The target is the microcin J25-processing protein McjB C-terminal domain-containing protein from Streptomyces.

Target sequence: MTQMIFHPAPARLRHRAPASIAIYVALAVRLLPARFRTRVRMRLATSTRRLPAAAPDRVRHLYEAVIACQPTWWRGQIDCKERSLATVLATALTGRRCHLVMGARTLPASYHAWVVTTDGTHIGAEEGGGQDHPWTPVYISP

Starting minibinder: QNFDLNEETLSPEQLSELVMRVVKVLGASQELSEAAAKVVDAFDDGTKDDFYEAFRDFKKEVKAQ

All structures and outcomes here are computed predictions, and none rests on a binding measurement.

## Variant 1: E34F

E34F is built from the starting binder, our first working design, and is predicted to bind more weakly. The binder's E34, in helix 2, lies against target M42 and Y139. An aromatic ring might seem to suit those neighbors, but the variant cannot be placed reliably on the target, so contacts offer no explanation.

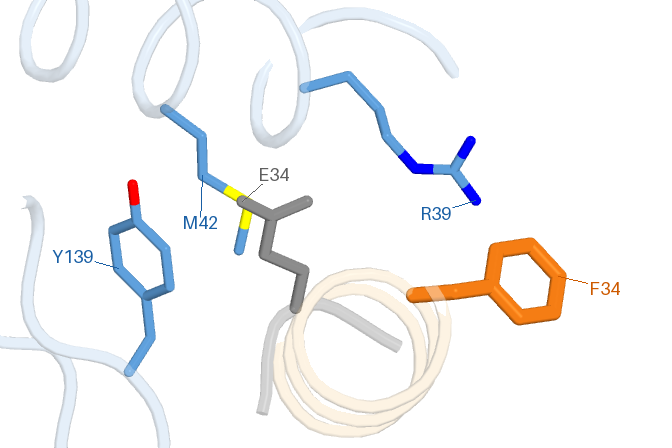
E34F beside target R39, M42 and Y139, with the old side chain gray, the new one orange and target residues blue. Throughout, dashed lines are the polar contacts of just the one model drawn; a bond that most other predictions lack is treated as absent in the text.

## Variant 2: E34W

Predicted binding strength for E34W is lower than for the working design. Again the binding geometry is uncertain. Both results suggest that a bulky ring is a poor substitute for this flexible, charged side chain, and E34 stays.

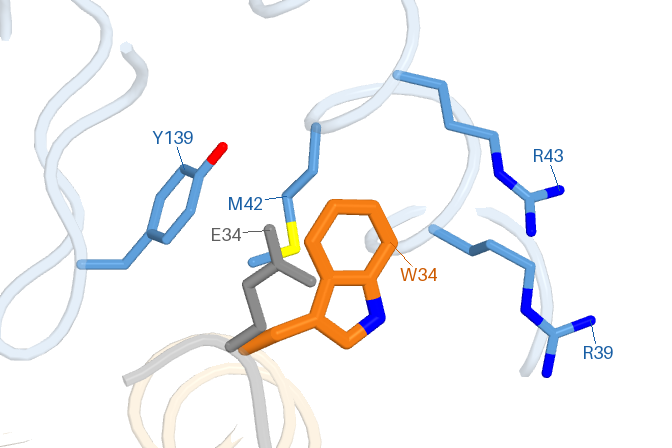
E34W with target R39, M42, R43 and Y139.

## Variant 3: A37L

The computed outcome of A37L is a loss of binding. The binder's A37, in helix 2, rests on target Y139. Leucine may be too large for that space, though there is no dependable model of the complex to show it.

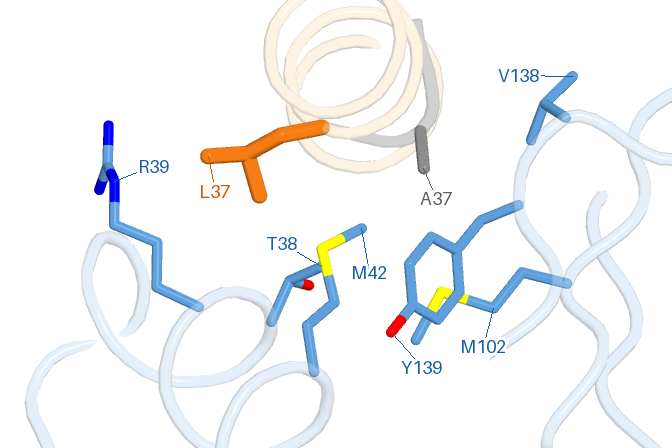
A37L among target residues including M42, M102 and Y139.

## Variant 4: F43D+D50L

The prediction classes F43D+D50L as strongly affinity-reducing. In the working design, F43 in helix 2 covers target A109, and D50 in helix 3 touches target R35. Putting a charge beside nonpolar A109 could be costly, but the variant has no reliable placement and neither swap is tested alone.

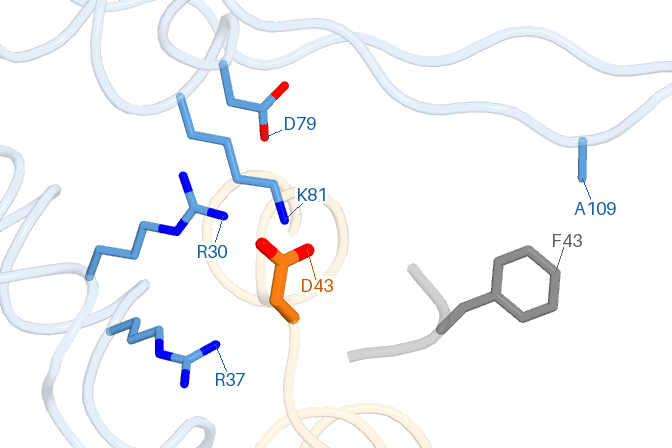
F43D laid onto the earlier design's pose, with target R30, R37, D79, K81 and A109.

## Variant 5: Q30E

Q30E is predicted to leave binding about unchanged. The binder's Q30, in helix 2, only grazes target Y139, I140 and P142, and glutamate makes no lasting contact. The binder shifts, bringing its K38 against target T38, without evident benefit. The swap is not kept.

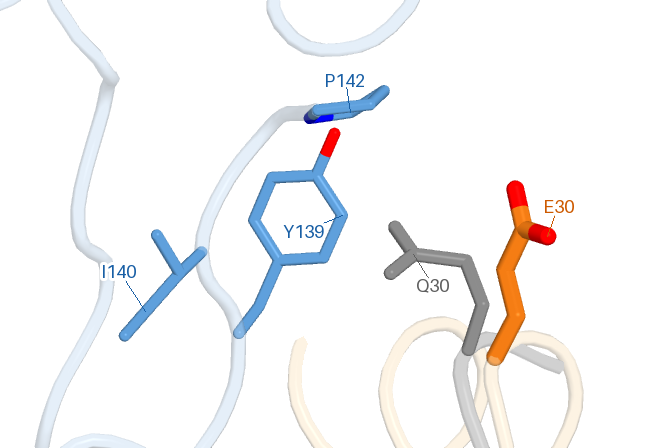
Q30E near target Y139, I140 and P142.

## Variant 6: K24Q

When K24Q is introduced, the modelled complex is about as tight as before. Either side chain at this helix 1 position merely brushes target T136. The binder settles differently, with its A37 meeting target M102 and its D41 forming a salt bridge to target R41, yet these contacts bring no net gain. K24 stays.

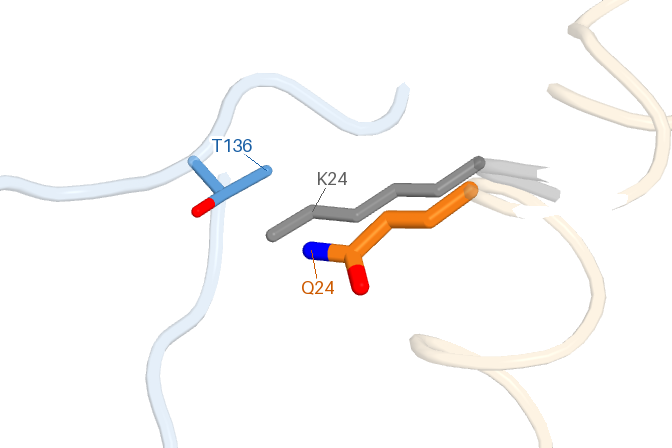
K24Q beside target T136.

## Variant 7: K38F

K38F, made in the still unchanged working design, is predicted to be the stronger binder. The binder's K38, in helix 2, holds a positive charge near target R39. Phenylalanine instead packs against target T38, R39 and M42, while binder A37 reaches target M102. Relief of repulsion and added nonpolar contact probably both help. K38F is carried forward.

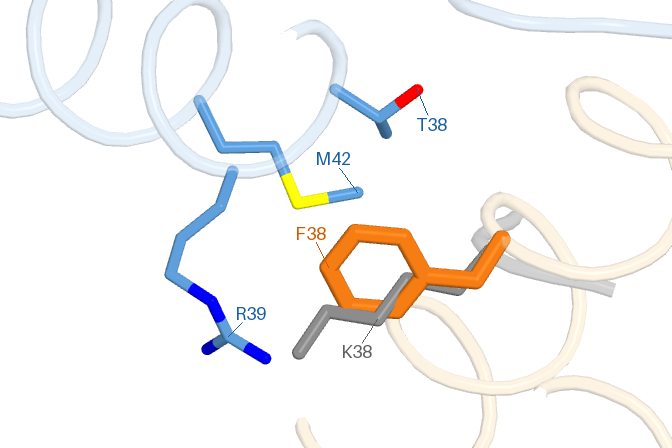
K38F with target T38, R39 and M42.

## Variant 8: V23L+V40M

Computed binding strength for V23L+V40M is higher than for the working design. In helix 1, V23 has no stable partner, whereas the longer leucine reaches target V138. In helix 2, M40 keeps valine's contact with target A104 but loses Y111.

Binder E17 also gains hydrogen bonds to the backbone of target L107 and A109, while binder E13 releases A109 and binder M20 leaves target R105. The new leucine contact is a plausible source of the gain, but it is not isolated. Both swaps are kept.

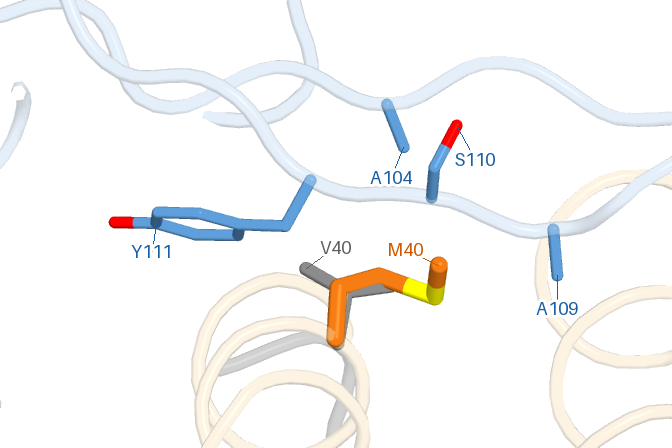
V40M with target A104, A109, S110 and Y111.

## Variant 9: S16V

The predicted outcome of S16V is a gain in binding. The binder's S16, in helix 1, hardly reaches target A109, while valine sits against it, a likely better match for a nonpolar methyl group. Binder A37 and M40 pick up target Y139 and Y111 respectively, although E17 gives up its recent hydrogen bonds. S16V joins the working design.

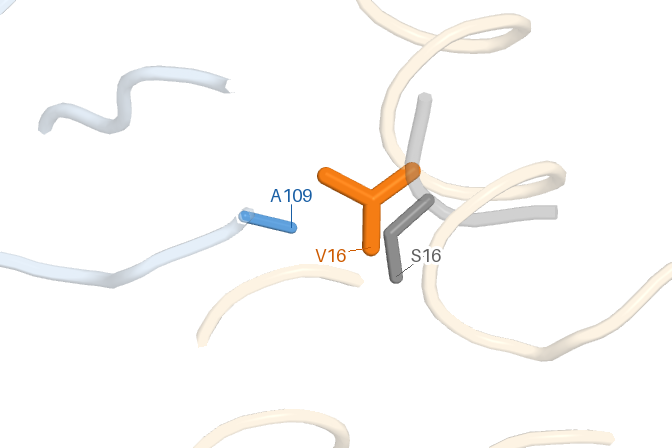
S16V beside target A109.

## Variant 10: Q30F+S33V+E34W

Q30F+S33V+E34W is computed to be strongly affinity-reducing. Along binder helix 2, F30 finds no steady partner, and W34 touches target M42 and Y139 as glutamate does. V33 meets target Y139 but lacks the hydroxyl with which serine hydrogen-bonds to the backbone of target V138. Binder L23 loses V138 too. The missing bond may matter, but E34W is already unfavorable alone in the starting design.

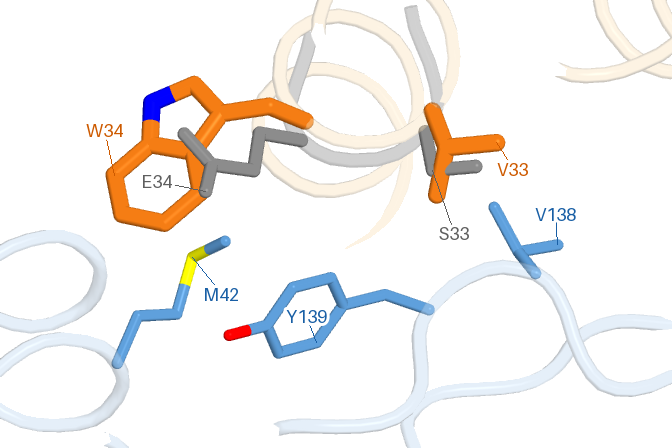
E34W and S33V with target M42, V138 and Y139.

## Variant 11: E13W+E17L+F38Q

Against the working design, E13W+E17L+F38Q is predicted to make a far poorer binder. In helix 1, W13 lies on target L107 and A109, giving up glutamate's contact with P108 and its hydrogen bond to the A109 backbone. Binder L17 still touches target T106. Binder Q38 retains target T38 but loses R39 and M42. Both the lost bond and the thinner packing could contribute.

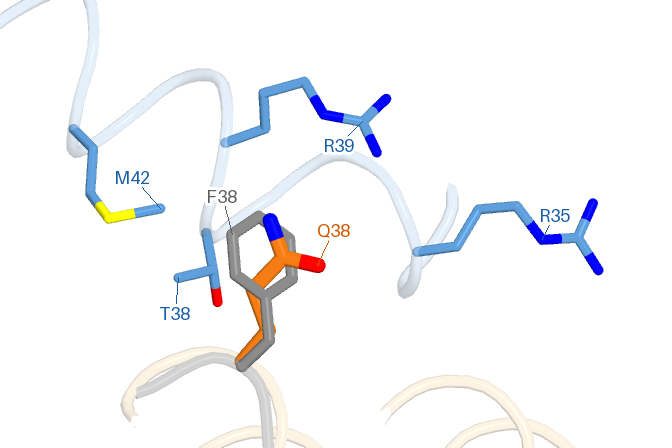
F38Q with target R35, T38, R39 and M42.

## Variant 12: M20L

Modelled binding strength for M20L is about level with the working design. At this helix 1 position, leucine preserves methionine's contacts with target A104 and R105 but not T136, which suggests that the T136 contact is dispensable. The working design keeps M20.

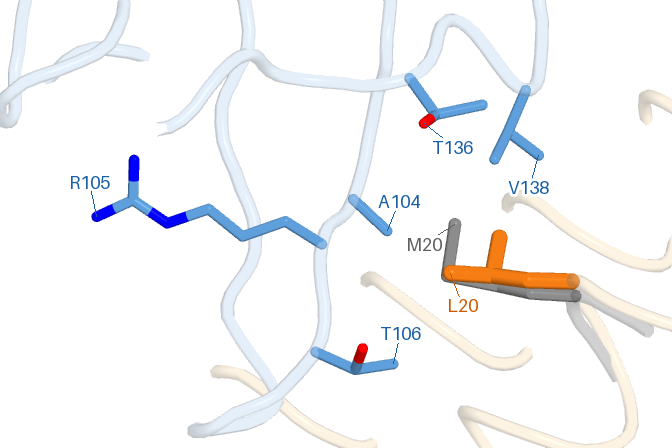
M20L with target A104, R105, T106, T136 and V138.

## Variant 13: S33I

The expected outcome of S33I is a large loss of binding. Isoleucine presses against target V138 and Y139 but cannot make serine's hydrogen bond to the V138 backbone. Other contacts rearrange: despite some gains, binder A37 loses target M102 and Y139, and binder F38 loses target R39. This single swap suggests that position 33 needs serine's hydroxyl, its small size, or both.

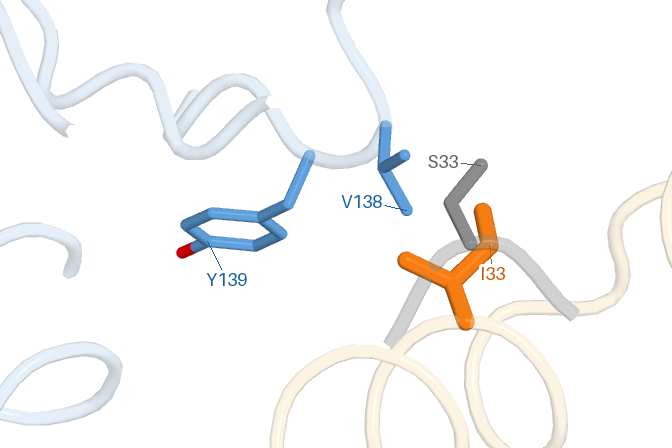
S33I beside target V138 and Y139.

## Variant 14: V16T

By prediction, V16T falls in the affinity-reducing class. Threonine has nearly valine's shape and still touches target A109, and binder M20 adds a contact with target T106. Since a hydroxyl replaces a methyl group, polarity is the likely cost, in line with valine's advantage over serine here.

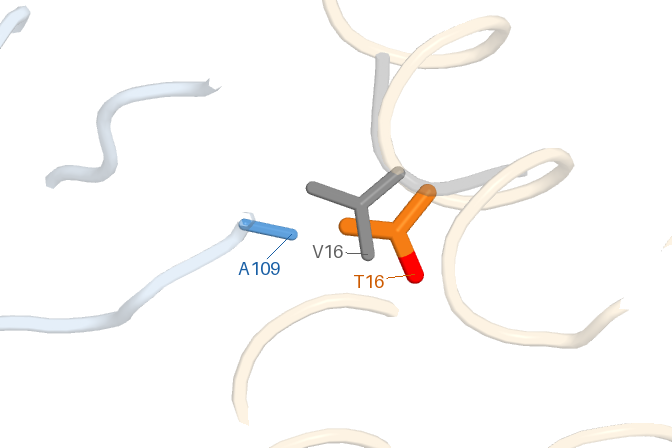
V16T beside target A109.

## Variant 15: F38I+M40F+F43Y

F38I+M40F+F43Y is predicted to leave the binder poorer than the working design. Binder I38 holds target T38 and R39 but no longer reaches M42. Binder F40 adds target V138 to A104 and Y111, and binder Y43 remains on target A109. Losing M42 may hurt, but so may the added bulk at 40 or the hydroxyl at 43.

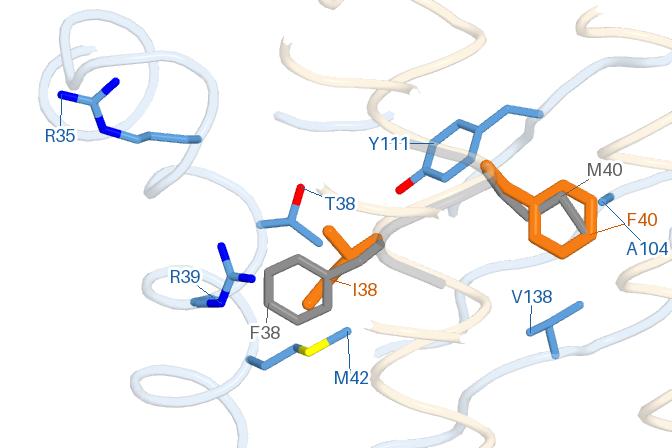
F38I and M40F among target residues including T38, R39, M42, A104 and Y111.

## Variant 16: A37S+F38E

When A37S+F38E is introduced, the modelled complex is much weaker. Binder S37 only skims the surface where alanine packs against target M102 and Y139. Binder E38 still touches target T38 and M42 and forms a salt bridge with R39. That attraction apparently cannot make up for turning two nonpolar side chains polar, though their separate costs are unknown.

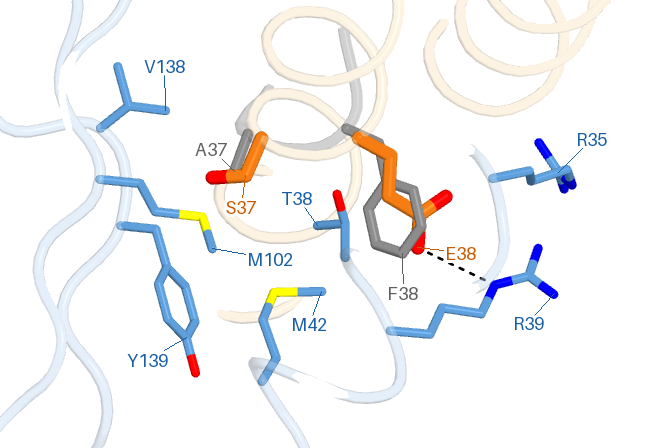
F38E and A37S among target residues including T38, R39, M42, M102 and Y139.

## Variant 17: L10K+M20L+M40V

L10K+M20L+M40V is built from the working design and is predicted to be the stronger binder. Position 10, in a binder loop, makes no persistent target contact before or after. Binder L20 keeps target A104 and R105 and drops T136, as it does in the neutral single swap. Restored V40 touches target A104 and Y111 just as methionine does, and binder D41 gains Y111. These contacts do not clearly explain the improvement. All three swaps are kept.

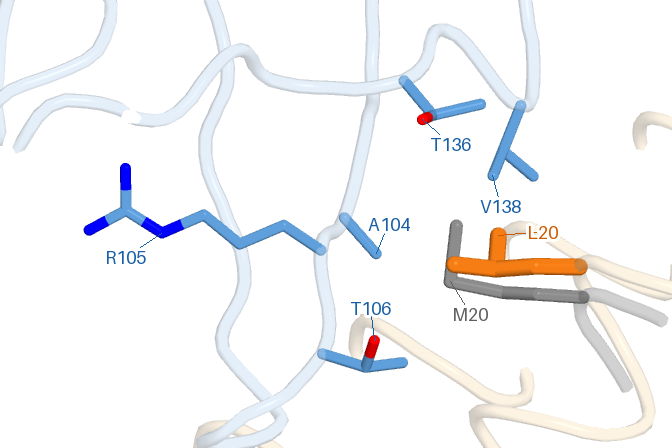
M20L with target A104, R105, T106, T136 and V138.

## What the target wants

Variant 17 is the best design overall, with far better predicted binding than the start, from which it differs by L10K+S16V+M20L+V23L+K38F.

Final sequence: QNFDLNEETKSPEQLVELVLRVLKVLGASQELSEAAAFVVDAFDDGTKDDFYEAFRDFKKEVKAQ

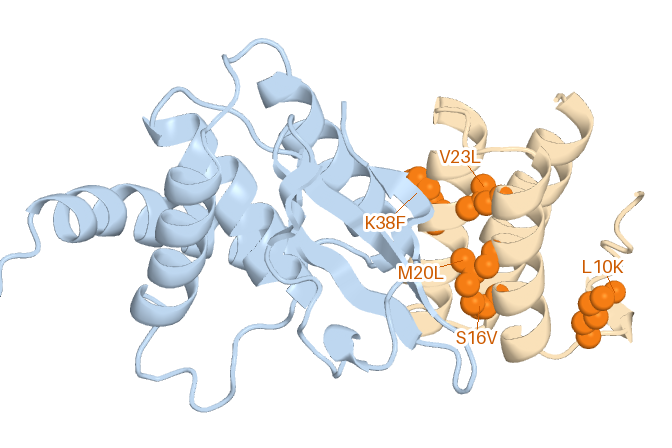
The final complex, with the target pale blue, the binder pale orange and side chains that differ from the start as orange spheres.

The predictions favor nonpolar side chains of well-matched size: phenylalanine at binder position 38 against target T38, R39 and M42, valine at 16 against target A109, and a small alanine at 37 against target M102 and Y139. Binder L23 on target V138 and F43 on target A109 extend this packing, though neither is tested alone. Near target A104, position 20 accepts leucine or methionine, and position 40 valine or methionine.

They also favor keeping S33, which hydrogen-bonds to the target backbone at V138, and E34 beside target M42 and Y139. In the confidently modelled final interface, binder E13 bonds to the backbone of target A109, and binder D41, D44 and D45 form salt bridges with target K81, with D45 also reaching target R37. No variant tests those aspartates.

The predictions argue against lysine at 38 beside target R39, aromatic rings at 34, larger hydrophobic side chains at 33 or 37, and polar ones at 16.